Designing a minibinder against a DUF2190 family protein

The surface this binder covers is a stretch of strands and their neighboring loops, where nonpolar side chains lie among polar and charged ones. It belongs to a DUF2190 family protein from an unclassified Candidatus Hydrogenedentes, and the sequence used may be a single domain of it.

Target: MAFGAMGGPISGLIITCKTPDTGTVALEAGDAVKLTGDYEISNAFAEGDRVFGEAMADCAENGAAVPVRVRGVCVFRYSGTAPAVDGVSGVTPSTEAGRVLVADTSAARGLAVKVNPEAGTVEVLL

The binder has 64 residues and two helices, and at the outset it cannot be placed reliably on the target.

Starting binder: HSLEEQIEIVIDAYLSNVKLAIKQFQRNKKEYPPGSKKLKSYEKAFKIQIKANFEDLIRDLKAL

Structure prediction before any mutation:
Amino acid sequence: MAFGAMGGPISGLIITCKTPDTGTVALEAGDAVKLTGDYEISNAFAEGDRVFGEAMADCAENGAAVPVRVRGVCVFRYSGTAPAVDGVSGVTPSTEAGRVLVADTSAARGLAVKVNPEAGTVEVLL
Amino acid sequence: HSLEEQIEIVIDAYLSNVKLAIKQFQRNKKEYPPGSKKLKSYEKAFKIQIKANFEDLIRDLKAL
């Protein structure tokens, strides 16, 4: 039996990050986040941003700690119609906060490995 | 890898991740006053991080 053959992560890395000191914070567990400073993360994406990892907790407070999975298999909610695993696509940020699009662009991170249309999620190896 | 080697790899990854979590918490603890709201948020995040690492360990061991 190979590592990860049953859909489990081969190895994961979770680090503690923080929310910004100012602005609106509305994180949900499972949100895609970007890195905006020293261990600082946000689910509010702009053009050209890249996915850093998966928020592991809800958070509505500024300057507060949030664990983020940055390696291994992350589970993100996607926007729009269900994507497909094609062997080459990763994820880019969606215009919907915390959500992703499966894409094969220079801004994409990771590799999409499983889509769950009933849950509206995609598993991505970072 | 033999099963014994696969078990060792999984356990070593878990131990490395827990050591990282402890190091991060110890660093963050030094930056904030005891009892502060910010330190409490790091305590909560540390607990979640440890629990998630343990759940990863269990999932990886079950997959062997």

All structures and binding effects here come from calculation, and none has been measured. Each design is made from, and compared with, the best one so far, called the baseline. Changes are always to the binder.

1. What does S41K, in the second helix, do to the starting binder? Predicted binding is weaker. A small polar side chain becomes long and positively charged, but neither version has a dependable position on the target, so contacts cannot explain the drop.

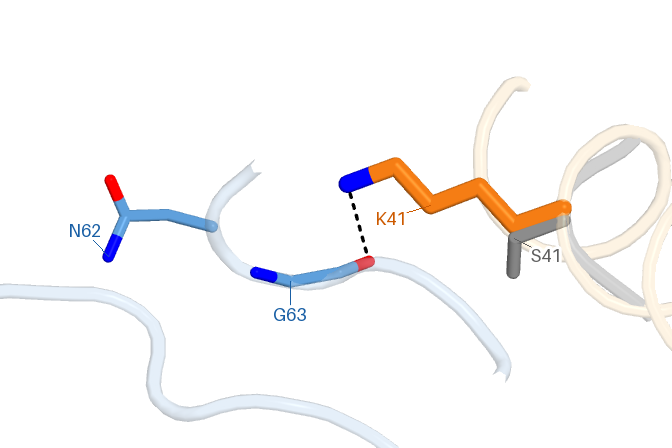
S41K near target N62 and G63, with the old binder laid onto the new pose, the old side chain gray, the new one orange and the target's residues blue. In every panel, a dashed line is a polar contact in that particular model; the description keeps to bonds found in a majority of the models.

2. How does the binder fare with V10M in the first helix and Y42F in the second? The calculation disfavors the pair. Methionine is longer and more flexible than valine, and phenylalanine lacks tyrosine's hydroxyl. The placement remains uncertain, and neither change can be singled out.

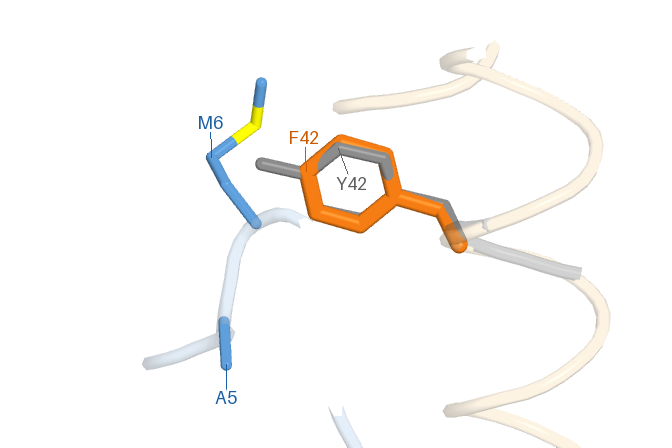
Y42F near target A5 and M6, with the old binder laid onto the new pose.

3. What about L20F in the first helix with K62E in the second? Predicted affinity increases, and this design becomes the baseline. The binder now has a defined position, with F20 resting against target I15, while E62 makes no lasting contact. A broad aromatic ring suits isoleucine's nonpolar surface, so F20 is a plausible contributor, though the two changes are never tested apart.

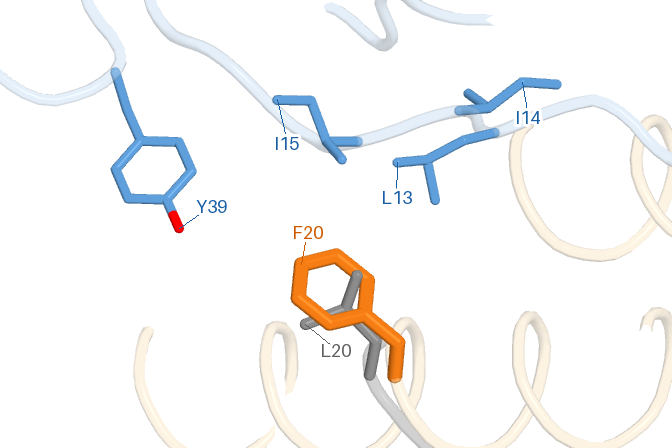
L20F with target L13, I14, I15 and Y39.

4. Does it matter if A13T and I48V are made, one in each helix? Predicted binding is essentially unchanged, and the baseline stays. Binder A13 grazes target S11, whereas T13 has no regular partner. V48 lies against target P67 just as I48 does, which suggests that a slightly smaller branched side chain can cover the proline.

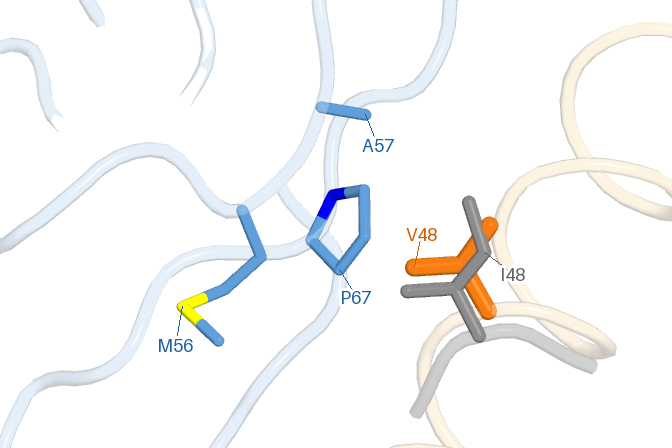
I48V with target M56, A57 and P67.

5. What happens with I48F and L57K, both in the second helix? Predicted affinity decreases sharply. In the baseline, I48 meets target P67 and L57 makes no consistent contact with the target; now the whole placement becomes unreliable. The ring may be too bulky beside P67, or a charge at 57 may disturb the binder's own packing.

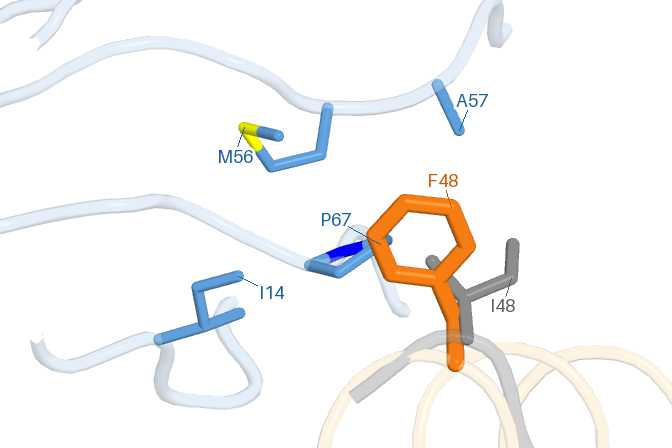
I48F with target I14, M56, A57 and P67.

6. How do R27K in the first helix and Y42L in the second compare with the baseline? Predicted binding is weaker. Binder R27 only brushes target Y39, while Y42 sits against target T16 and A65, and after the changes the binder has no dependable position. Lysine preserves the charge, so losing tyrosine's shape and reach seems the likelier cause, though this pair cannot establish it.

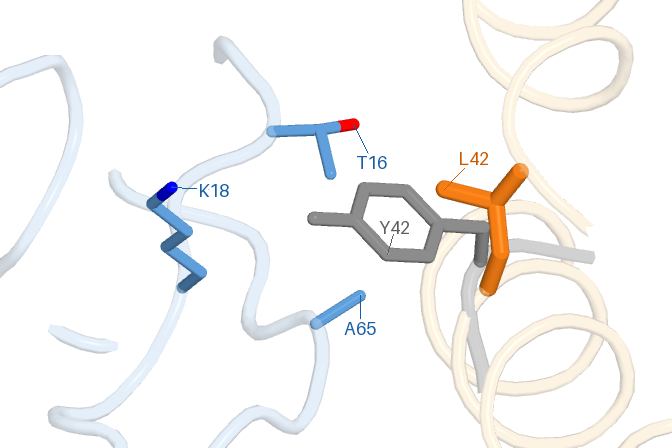
Y42L with target T16, K18 and A65.

7. What comes of N28A in the first helix with I50M in the second? The calculation favors them, and both enter the baseline. Binder N28 has a glancing contact with target T16 that alanine gives up, and neither residue at 50 engages the target. The contacts do not account for the gain. Both new residues are good helix formers, which might help the binder hold its shape.

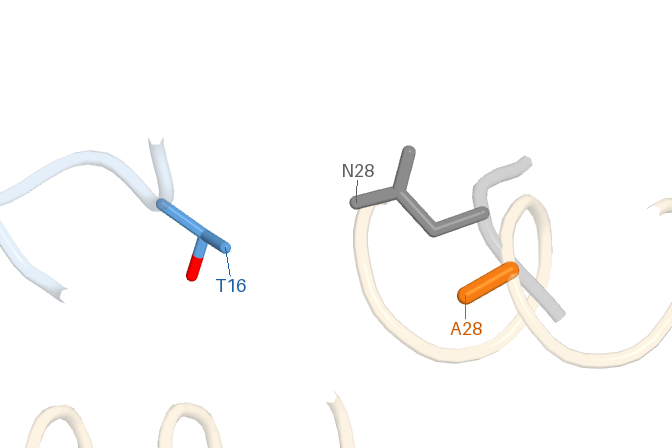
N28A with target T16.

8. What is the effect of A52G, which removes a methyl group from the second helix? Predicted binding is much stronger, and G52 is carried forward. Binder A52 lightly touches target I14 and M56, while glycine retains only the light touch on I14. Glycine usually destabilizes a helix, so the gain may come from fit: without the methyl, the helix could settle more comfortably against the target's strand.

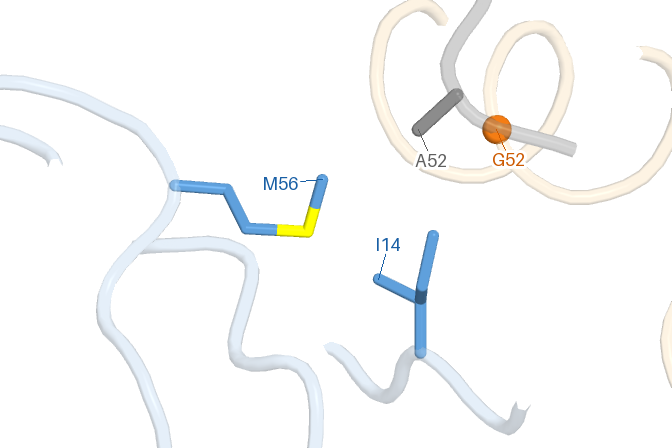
A52G with target I14 and M56.

9. How does D56T, a turn farther along that helix, perform? Predicted affinity decreases, so D56 stays. The aspartate forms a salt bridge with target R69. Threonine instead leans on target G12 and hydrogen bonds to its backbone. The binder shifts, bringing its A13 against target I10 but breaking the hydrogen bond from its N17 to the G12 backbone. The new contacts apparently do not repay the loss of that bond and the charge pair.

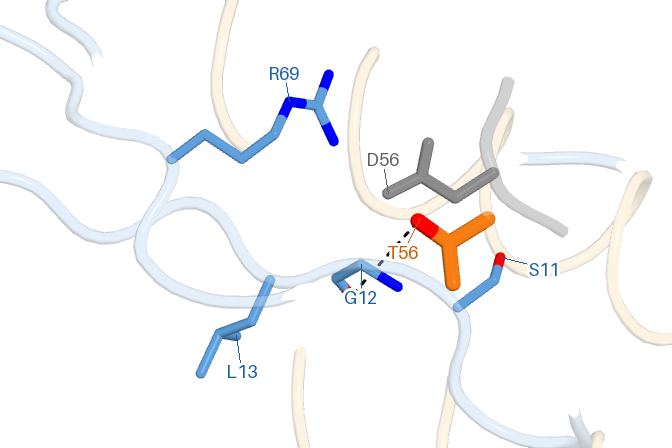
D56T with target S11, G12, L13 and R69.

10. What does Q6W do near the start of the first helix? It is strongly disfavored by the calculation. Neither glutamine nor tryptophan holds a contact with the target, yet the binder moves. Its N53 gains a hydrogen bond to the target's I14 backbone, and its D56 meets target G12. Meanwhile, binder N17 and Q24 lose their hydrogen bonds to the backbone of target G12 and T16, and F20 leaves target I15. That loss of first-helix contacts probably explains the drop, though why tryptophan causes it is unclear.

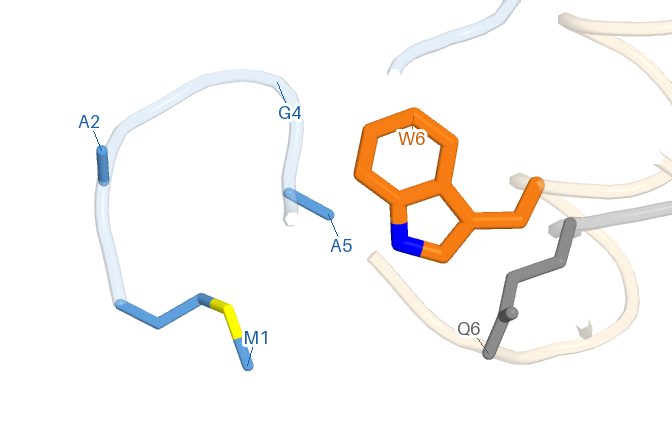
Q6W with target M1, A2, G4 and A5.

11. And I9E, which puts a negative charge on the first helix? Predicted binding is stronger, making this the new baseline. Binder I9 rests against F3 in a target loop, whereas glutamate has no stable target partner. Losing a nonpolar contact does not explain an improvement. The position may be mostly exposed to water, where glutamate is more at home.

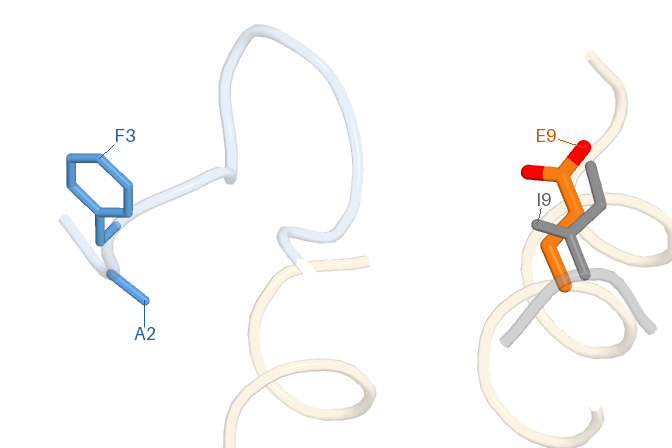
I9E with target A2 and F3.

12. Does L39M, in the second helix, make a difference? Predicted affinity holds about level, and the baseline keeps leucine. Neither side chain maintains contact with the target, and trading one medium-sized nonpolar residue for another away from the interface seems to matter little.

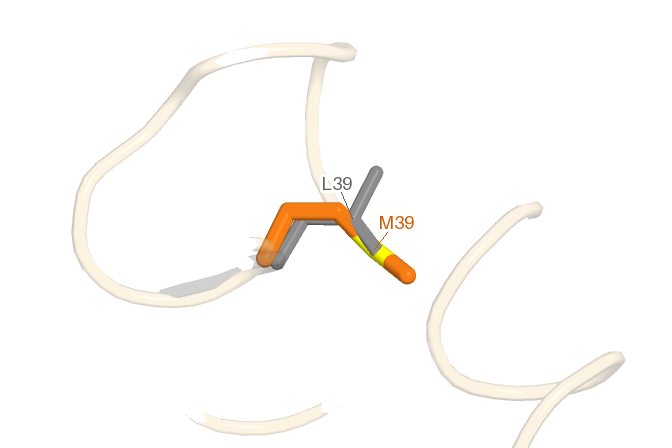
L39M, with no target residue close enough to draw.

13. What follows from F25L and R27D, both in the first helix? The calculation disfavors this design. Neither position has a persistent target contact, before or after. Elsewhere, binder Y14 gains a hydrogen bond to the target's G12 backbone, and binder N17 and F20 meet target L13 and Y39, respectively. These added contacts leave the decline unexplained. The smaller side chain at 25 or the reversed charge at 27 may unsettle the binder itself.

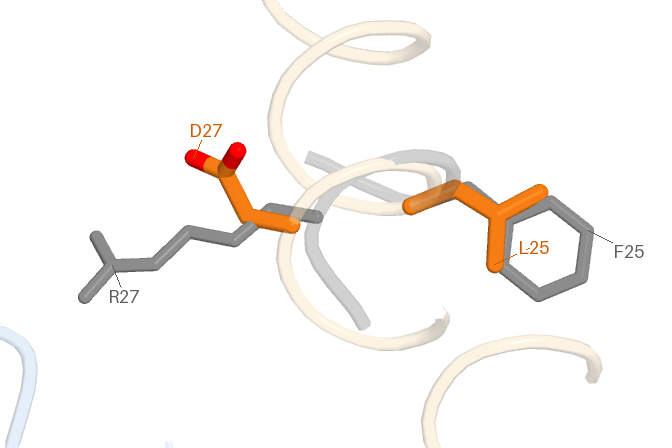
F25L and R27D, with no target residue close enough to draw.

14. How does the second helix respond to Y42I? Predicted binding is much weaker. Tyrosine spans target T16 and A65, but isoleucine reaches only A65. Binder S41 also loses its packing with target A64, and binder L64 with target P9. With only one change made, the cost belongs to position 42. Every design replacing this tyrosine does worse, including the earlier pairs with leucine and phenylalanine, so both ring and hydroxyl may matter.

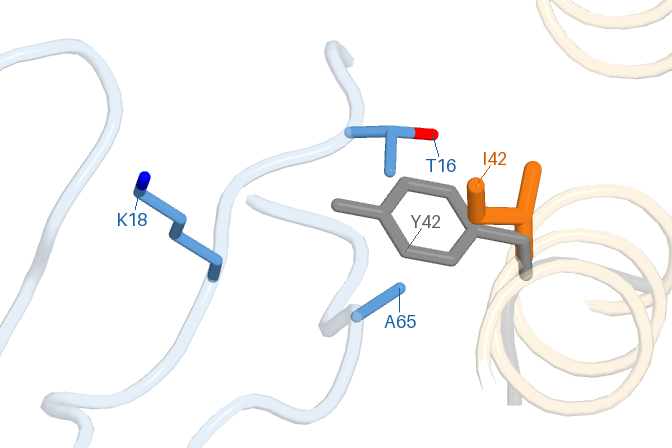
Y42I with target T16, K18 and A65.

15. Where do K38N and D56Q, both in the second helix, leave the binder? Predicted affinity decreases steeply. Binder K38 skims target D21 and G63, and asparagine replaces this with a hydrogen bond to the G63 backbone. Q56 lies against target G12 but gives up the salt bridge to target R69. Both neutral replacements for D56 thus accompany a decline, pointing to a need for negative charge, although K38N may share the cost here.

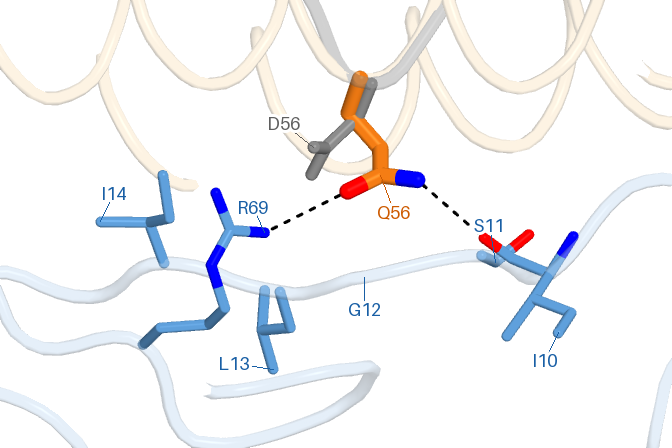
D56Q with target I10, S11, G12, L13, I14 and R69.

16. What does Q6W do now that the baseline carries E9? Predicted binding is again far weaker. Old and new side chains alike only graze target P9, and the binder shifts. Its N53 hydrogen bonds to the target's I14 backbone, its D60 meets target S11, and its R59 moves away from the like-charged target R69. Even with that possible repulsion relieved, losing the N17 bond to target G12 and the F20 contact with target I15 appears to dominate.

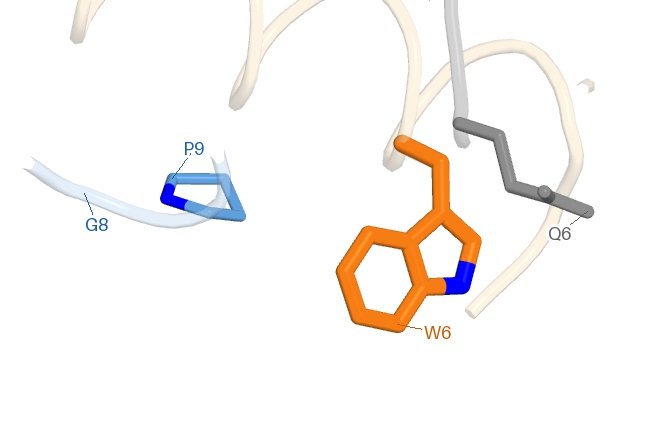
Q6W with target G8 and P9.

17. How do A13T and L39M behave in combination? The calculation has no clear preference, so the baseline stands. Binder T13 sits more fully against target S11 than alanine does, while position 39 stays out of contact. Since L39M alone is also neutral, the extra contact seems to add little.

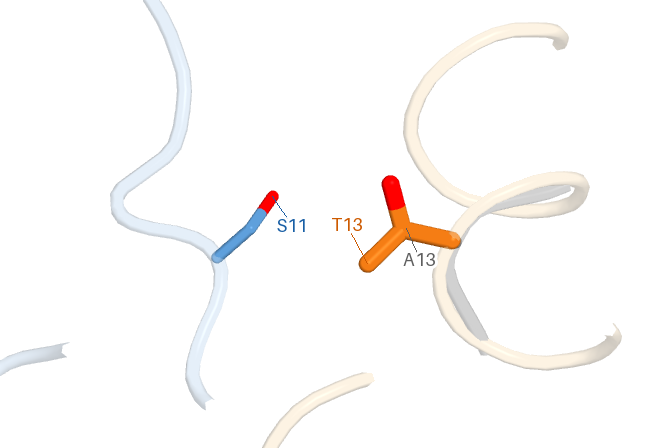
A13T with target S11.

The best design overall is design 11, which carries I9E, L20F, N28A, I50M, A52G and K62E. Its predicted binding is far stronger than that of the starting binder, and its interface is modelled with confidence.

Final binder: HSLEEQIEEVIDAYLSNVKFAIKQFQRAKKEYPPGSKKLKSYEKAFKIQMKGNFEDLIRDLEAL

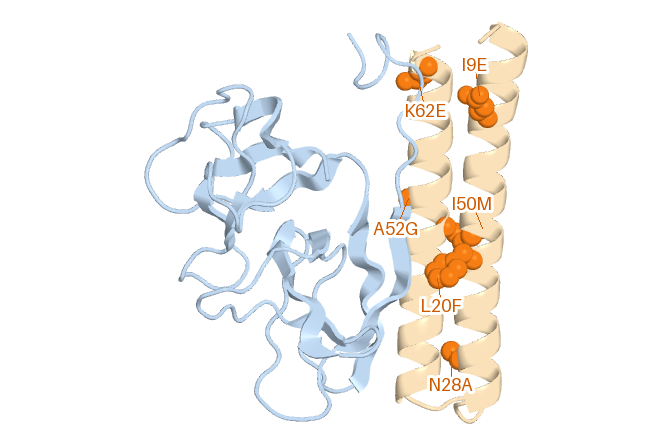
The final complex, with the target pale blue, the binder pale orange and the side chains that differ from the start as orange spheres.

The predictions favor a binder that follows the target's G12 to T16 stretch, pairing exposed backbone with polar side chains and covering the nonpolar groups. The amides of binder N17, Q24 and Q49 hydrogen bond to the backbone of target G12, T16 and I14, respectively. Q49 also lies against I14 and I15 and hydrogen bonds to T16, while the aromatic binder F20 covers I15. Near target I14, binder position 52 does best as glycine.

On the neighboring strand, the predictions favor tyrosine at binder position 42, spanning target T16 and A65. The small binder S41 meets target A64 and bonds to the A65 backbone, binder A45 fits against target A65 and P67, and isoleucine or valine at 48 covers P67. Target R69 calls for a negative partner at binder position 56; the nearby binder R59 may repel R69, but no change tests this. Binder V10, D60 and L64 gather around target P9, while position 9 does better as glutamate than as isoleucine.

The calculation argues against tryptophan at binder position 6, an aliphatic residue at 42, a neutral one at 56, and I48F combined with L57K. Above all, it disfavors gaining new contacts at the price of those that N17, F20, Y42 and D56 already make.